# Designing a minibinder against a VOC domain-containing protein

The starting design is a helical minibinder of 77 residues, set against a largely acidic patch of strands, loops and helix on its target, a VOC domain-containing protein.

Target: MAHPSVHHHGISVSDLDRAVEFYSDVLGLELLDRYTLSDDALATAIGSEPITGHFAQLGGETARVELIEYEKDDGDAGNSDEGNKTSGADRTDDTDDGRARDVYETGAKHLGLRTDDIEQVYAALPEDVETISEPQTTGSGTRICFLRDPDGNAVELLEL

Starting design: MSPREREALYRRILRRIRREHYRQVPARYDDELYQRYIAQGGRDPELEAEVYRVRRALVRAEEARLRAAAERELARQ

Folding the sequences together gives this model.
């Protein structure tokens, strides 16, 4: 009997180097592995034309964040945009006018990161890191703060 | 050059060096330790921990080399 268990949370990013800098150098997650993969099995698994994925896995001992920058293989060289329209195909609501999706909207996702000292992490953030609020104490006593990564993906810092 | 400008230049150099390096690094599915782990169905926690410990050590060494290369290039600017 085999039940699935959580291995990682995956985040597609537009620039892997920038994303690794944010999650590793700014937020302090340890880079555990980084590599490039372009085999046909990957393309099939994600339902794509031939594609290359640039991967970084970060995190701690028990859970991982996987950052992926996908780069479509140029099987249609010289054909710049025809039939390769993927923007907006997975966005069906009317709130997509160039804004990042609000955390409370259906379909929004966020990575939760635990810290022993949320005030210290918050105070150390570079000025250009977008935060939704300063740390807040919820009714359970948990302290939380939401950030945006360089692509607008939501990240929650929490102190239990 | 101010300390802030020097740091920004270092980060740009390191970012380029990292990109050039890691785009050539394949997934390491063929190493002996990983293959033993997979041969046991990926269910041996001690072997799994060893796989990840080894990979973490390799990445730490790679990162140290890339940072040193970025520092050398910065010094030549």
């Amino acid at each position: 009997m085999a039940h699935p268990s959580v291995h990682h949370h995956g985040i597609s990013v537009s620039d892997l180097d920038r994303a690794v800098e944010f999650y590793s150098d700014v937020l302090g997650l340890e880079l555990l592995d980084r590599y490039t993969l372009s085999d046909d099995a990957l393309a099939t698994a994600i339902g794509s034309e031939p594609i290359t994925g640039h991967f970084a896995q970060l995190g701690g001992e028990t859970a991982r964040v996987e950052l992926i920058e996908y780069e479509k293989d140029d099987g249609d060289a010289g054909n710049s945009d025809e039939g390769n329209k993927t923007s907006g195909a997975d966005r069906t609501d009317d709130t997509d006018d160039g804004r990042a999706r609000d955390v409370y909207e259906t379909g929004a996702k966020h990575l939760g990161l635990r810290t022993d000292d949320i005030e210290q992490v918050y105070a150390a953030l570079p000025e250009d890191v977008e935060t939704i609020s300063e740390p807040q104490t919820t009714g359970s006593g948990t302290r939380i703060c939401f950030l945006r990564d360089p692509d607008g993906n939501a990240v929650e810092l929490l102190e239990l | 050059m101010s300390p802030r400008e020097r740091e920004a230049l270092y980060r740009r150099i390191l970012r380029r060096i990292r990109r050039e390096h890691y785009r050539q690094v394949p997934a390491r599915y063929d190493d002996e330790l990983y293959q033993r782990y997979i041969a046991q169905g990926g269910r041996d926690p001690e072997l799994e921990a060893e796989v990840y410990r080894v990979r973490r050590a390799l990445v730490r060494a790679e990162e140290a080399r890339l940072r040193a290369a970025a520092e050398r290039e910065l010094a030549r600017q």

On the binder's first helix, Arg15, Arg18, Arg19 and Arg23 form salt bridges with the target. The following loop rests on target Tyr35, while the third helix covers target Glu30 through Asp33. All structures and changes in binding here are computed, not measured. Each design mutates the baseline, the best binder so far.

1. Is asparagine in place of Ala27 bad news for binding? Prediction: yes, it is. Alanine in this loop rests on target Tyr35, whereas asparagine only grazes target Leu37. Binder Tyr22 and Val25 also lose their backbone hydrogen bonds with target Thr36, suggesting an unsettled loop.

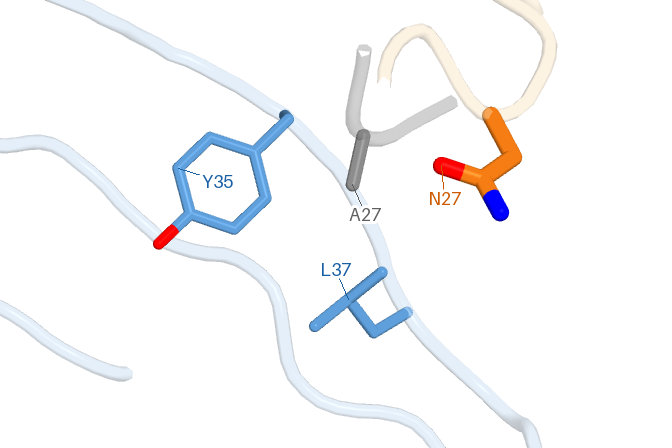
Asparagine (orange) replaces Ala27 (gray), with target Tyr35 and Leu37 in blue. Here and below, any dashes link polar atoms that lie close in one sampled model; the discussion ignores those that don't recur across predictions.

2. Does glutamine in place of Arg67 tighten or loosen the complex? Prediction: neither, it is about the same. Neither side chain makes lasting contact with the target from this third-helix position, and the baseline stays.

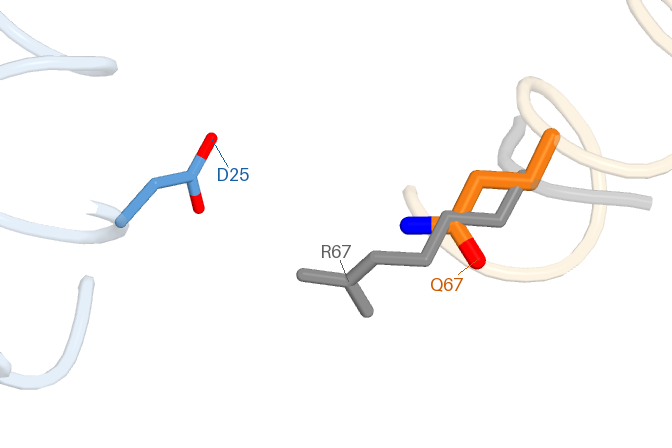
Glutamine replaces Arg67, with target Asp25.

3. How does binding shift with phenylalanine in place of Tyr52 and glutamate in place of Ala57? Prediction: it hardly shifts. On the third helix, position 52 trades a hydrogen bond to target His7 for packing against target Leu32, and still touches target Arg64. Position 57 has no steady contact either way. Neither mutation is kept.

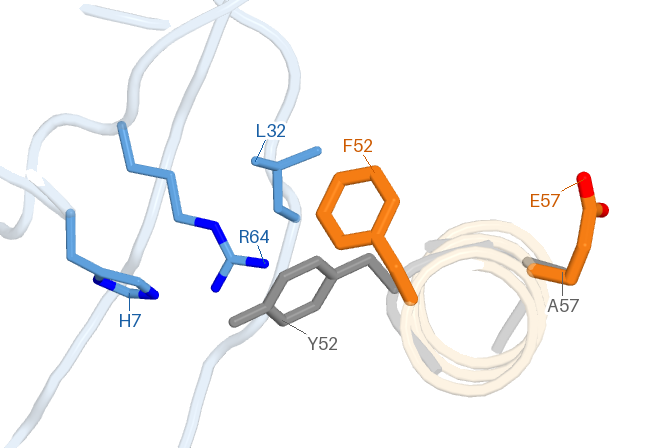
Phenylalanine replaces Tyr52 and glutamate replaces Ala57, with target His7, Leu32 and Arg64.

4. Are serine in place of Arg15 and tryptophan in place of Arg56 bad news? Prediction: yes, binding is far weaker. The arginines pair with target Glu21 and Glu30, respectively, and neutral replacements cannot form those salt bridges. The variant has no reliable placement, and neither mutation can be blamed alone.

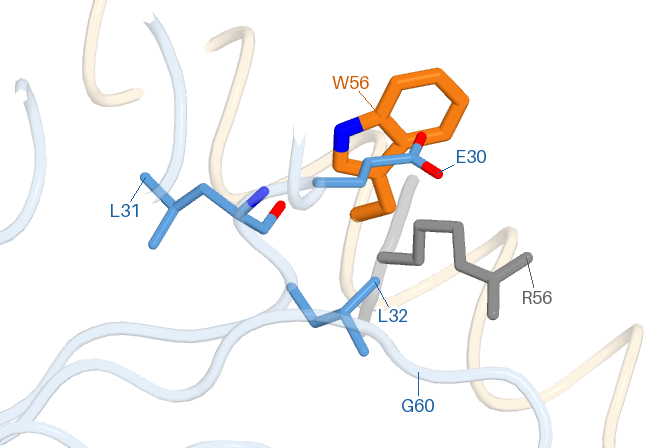
Tryptophan replaces Arg56, with target Glu30, Leu31, Leu32 and Gly60.

5. Do glutamate in place of Tyr22 and lysine in place of Arg23 tighten or loosen the complex? Prediction: they loosen it. Glu22 gives up tyrosine's packing on target Arg34 and hydrogen-bonds to target Thr36 and His54. Lys23 loses arginine's salt bridges to target Glu69 and Glu71, and the binder shifts position. Those lost bridges may outweigh any gain.

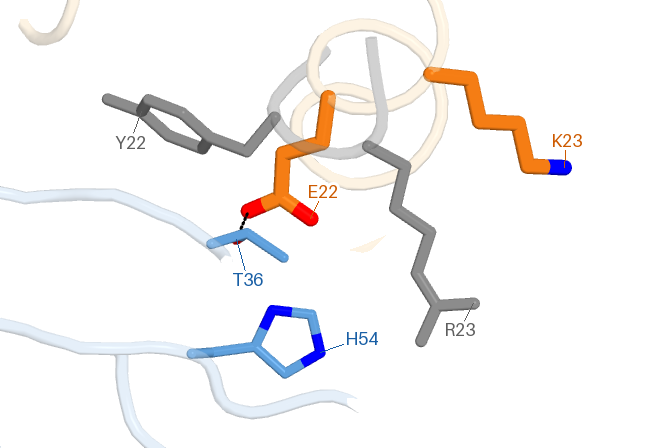
Glutamate replaces Tyr22 and lysine replaces Arg23, with target Thr36 and His54 and the old binder overlaid on the new pose.

6. How does binding shift with glutamine in place of Tyr22 and lysine in place of Arg60? Prediction: it shifts downward. The mutations remove a ring lying against target Arg34 and shorten the side chain paired with target Glu30. The new pose is too uncertain to show which matters.

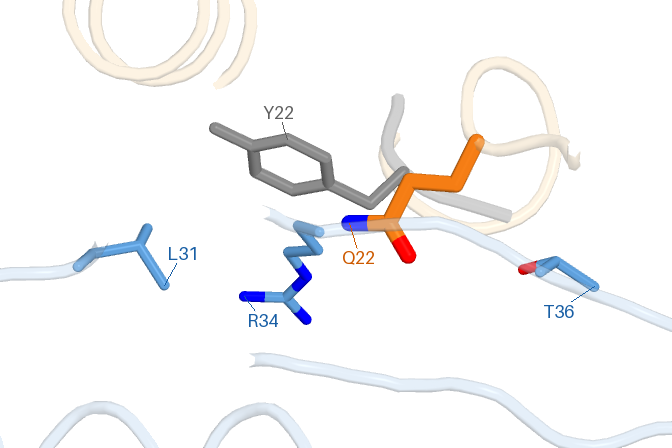
Glutamine replaces Tyr22, with target Leu31, Arg34 and Thr36.

7. Are tryptophan in place of Arg43 and leucine in place of Val59 bad news for binding? Prediction: yes. Loop residue Arg43 only brushes target Ala2, while Val59 nestles against target Leu31, Leu32 and Asp33. Leucine might crowd that spot, but without a dependable pose this is a guess.

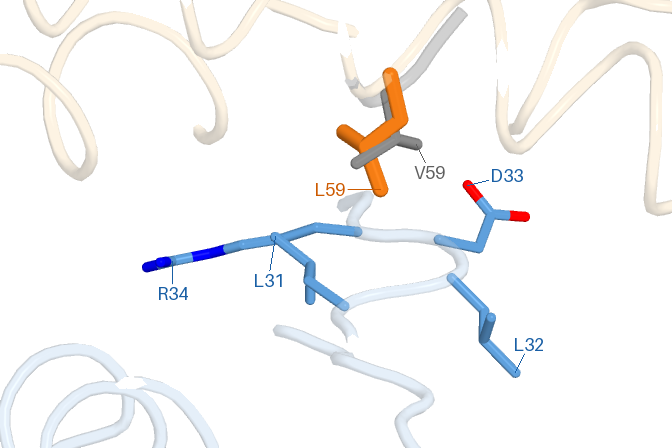
Leucine replaces Val59, overlaid on the earlier pose, with target Leu31 through Arg34.

8. Do glutamate in place of Ala27 and histidine in place of Arg55 tighten or loosen the complex? Prediction: they loosen it. Glu27 keeps contact with target Tyr35 and adds Leu37, but histidine, shorter and mostly neutral, loses the salt bridge to target Asp33. That is a plausible cost, although first-helix salt bridges also rearrange.

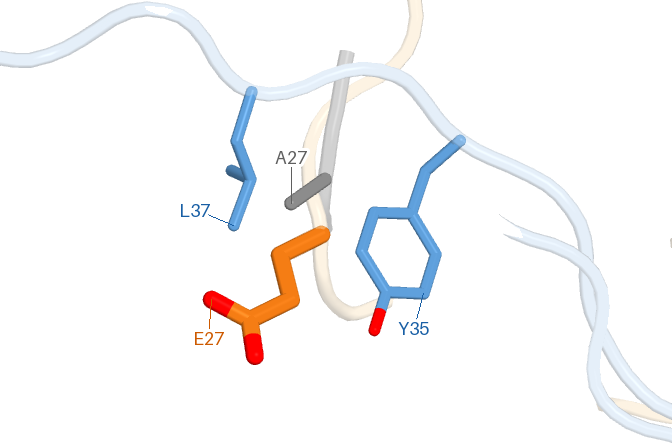
Glutamate replaces Ala27, with target Tyr35 and Leu37.

9. How does binding shift with histidines in place of Arg11 and Arg55? Prediction: downward. Arg11, on the first helix, only skims target Glu21, so suspicion falls again on losing the bridge to target Asp33. No trustworthy pose emerges to confirm it.

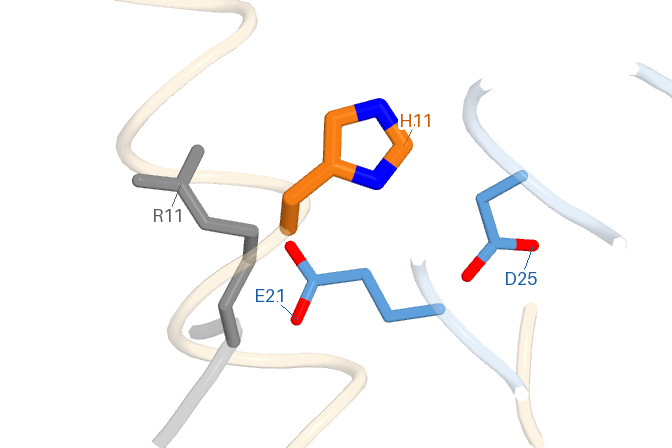
Histidine replaces Arg11, with target Glu21 and Asp25.

10. Is threonine in place of Ala27 bad news? Prediction: yes, binding weakens. Threonine leaves target Tyr35 and scarcely reaches Thr36. Binder Val25 also comes off that tyrosine, Tyr22 loses its hydrogen bond, and Arg23 loses its bridge to target Glu71. Small alanine seems to fit this loop better.

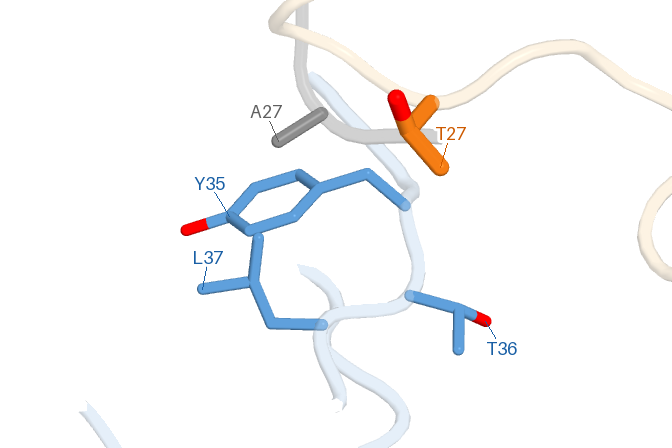
Threonine replaces Ala27, with target Tyr35, Thr36 and Leu37.

11. Does tyrosine in place of binder Arg18 tighten or loosen the complex? Prediction: it loosens it greatly. Tyrosine cannot reproduce the salt bridge to target Asp25, and the variant cannot be placed with confidence. A positive charge probably suits these acidic surroundings better than a neutral ring.

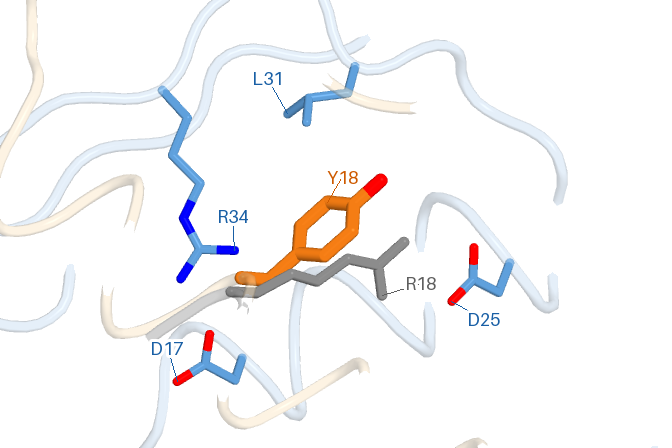
Tyrosine replaces Arg18, overlaid on the earlier pose, with target Asp17, Asp25, Leu31 and Arg34.

12. How does binding shift with lysine in place of Arg15 and glutamate in place of Leu58? Prediction: it shifts upward. Where Arg15 pairs with target Glu21, Lys15 reaches target Asp15, Asp17 and Glu69. Binder Arg18 switches from target Asp25 to Asp17, while binder Arg19 loses its aspartate bridges. The new pairing may help, but Glu58 could contribute despite making no steady target contact. Both mutations enter the baseline.

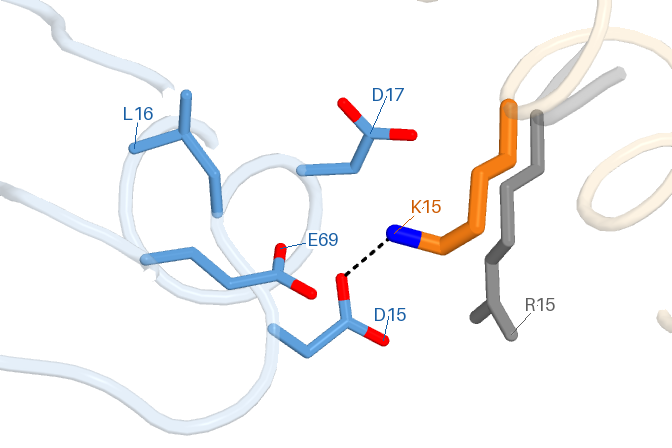
Lysine replaces Arg15, with target Asp15, Leu16, Asp17 and Glu69 and the old binder overlaid on the new pose.

13. Are glutamate in place of Tyr22 and alanine in place of Glu46 bad news for binding? Prediction: no, they are good news. Tyrosine lies against target Arg34 and Tyr35, with a backbone bond to Thr36; glutamate hydrogen-bonds to target Thr36 and His54. Third-helix position 46 has no steady contact. Unlike design 5, this one retains Arg23 and carries Lys15, Ala46 and Glu58, so context may decide glutamate's value. Both mutations are kept.

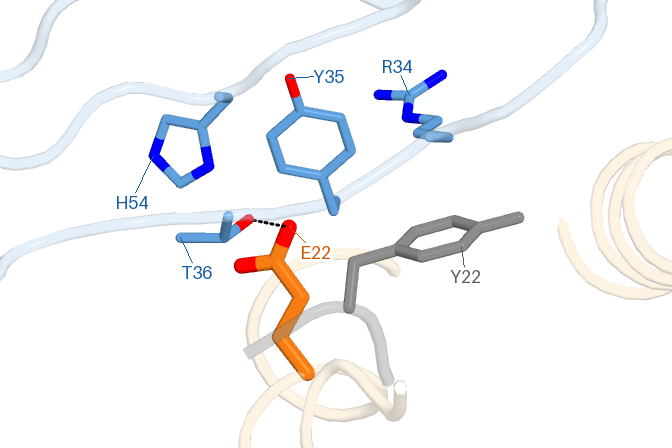
Glutamate replaces Tyr22, with target Arg34, Tyr35, Thr36 and His54.

14. Do alanine in place of binder Arg18 and phenylalanine in place of Tyr52 tighten or loosen the complex? Prediction: they loosen it. Alanine forfeits the salt bridge to target Asp17 and packing against target Arg34. Phe52 keeps target Arg64 and adds Asp33. Since design 3 tolerates phenylalanine, the missing arginine is the likelier cause.

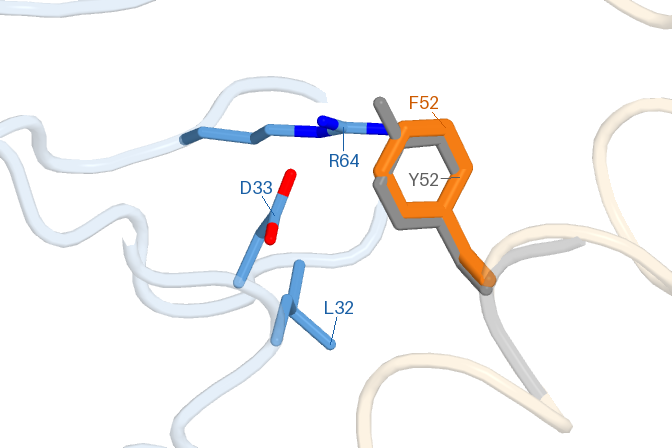
Phenylalanine replaces Tyr52, with target Leu32, Asp33 and Arg64.

15. How does binding shift with phenylalanine in place of Tyr29? Prediction: upward. This loop tyrosine has no stable target contact, but phenylalanine settles against target Tyr35 and Leu37. Shedding the hydroxyl probably suits that hydrophobic patch. Binder Tyr37 also gains a hydrogen bond to target Arg64. The mutation joins the baseline.

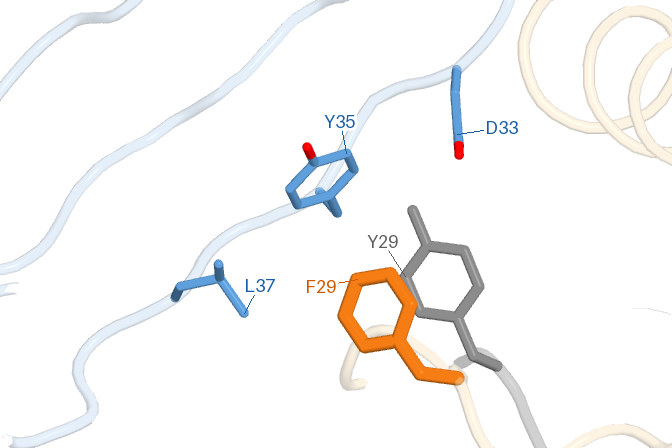
Phenylalanine replaces Tyr29, with target Asp33, Tyr35 and Leu37.

16. Are tyrosine in place of Glu22 and asparagine in place of Arg67 bad news? Prediction: yes, binding is far weaker. Tyrosine trades the hydrogen bonds to target Thr36 and His54 for packing on target Arg34 and Tyr35. Arg67, idle in design 2, now bridges to target Glu21 and Asp25, and asparagine loses that grip. Either loss could contribute.

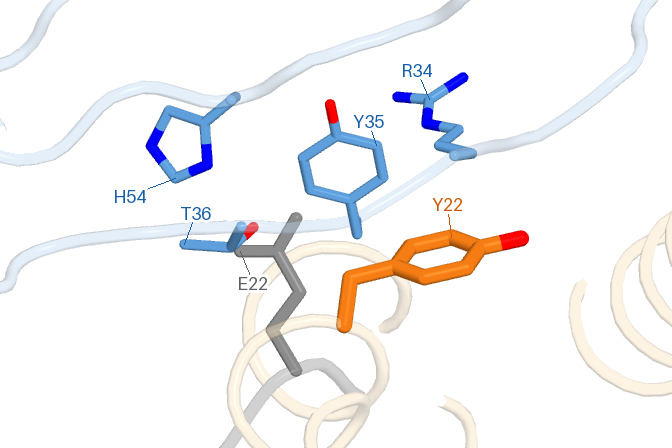
Tyrosine replaces Glu22, with target Arg34, Tyr35, Thr36 and His54.

The best overall is design 15, carrying Lys15, Glu22, Phe29, Ala46 and Glu58. Its interface is modelled with confidence, and it is predicted to bind far better than the start.

Final design: MSPREREALYRRILKRIRREHERQVPARFDDELYQRYIAQGGRDPALEAEVYRVRRAEVRAEEARLRAAAERELARQ

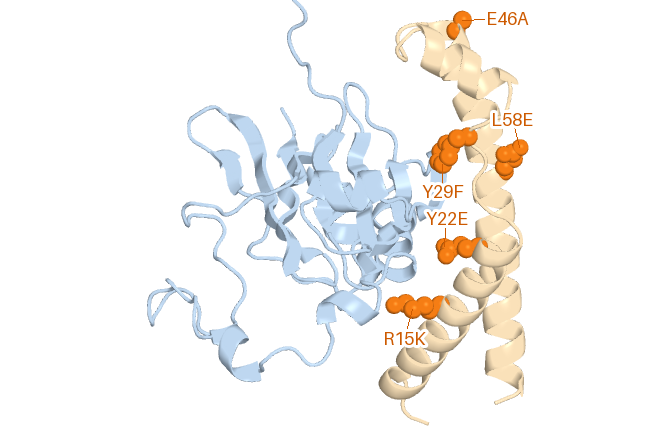
The final complex shows the target in pale blue and the binder in pale orange, with mutated side chains as orange spheres.

The predictions favor positive side chains facing this target's acids. On the first helix, Arg11 meets target Glu21, Arg18 meets target Asp17, and Lys15 and Arg19 share target Glu69. On the third, Arg55 meets target Asp33, Arg56 and Arg60 share target Glu30, and Arg67 reaches target Glu21 and Asp25.

They also favor a hydrophobic ring at position 29 against target Tyr35 and Leu37, an aromatic at 52 beside target Arg64, and compact valine at 59 against target Leu31. In the final setting, hydrogen-bonding glutamate appears to suit position 22.

The predictions argue against neutralizing salt-bridging arginines, especially binder Arg18, and against larger polar residues at 27 in the starting loop. Recheck contacts as the baseline changes, because an idle position such as 67 can become part of the interface.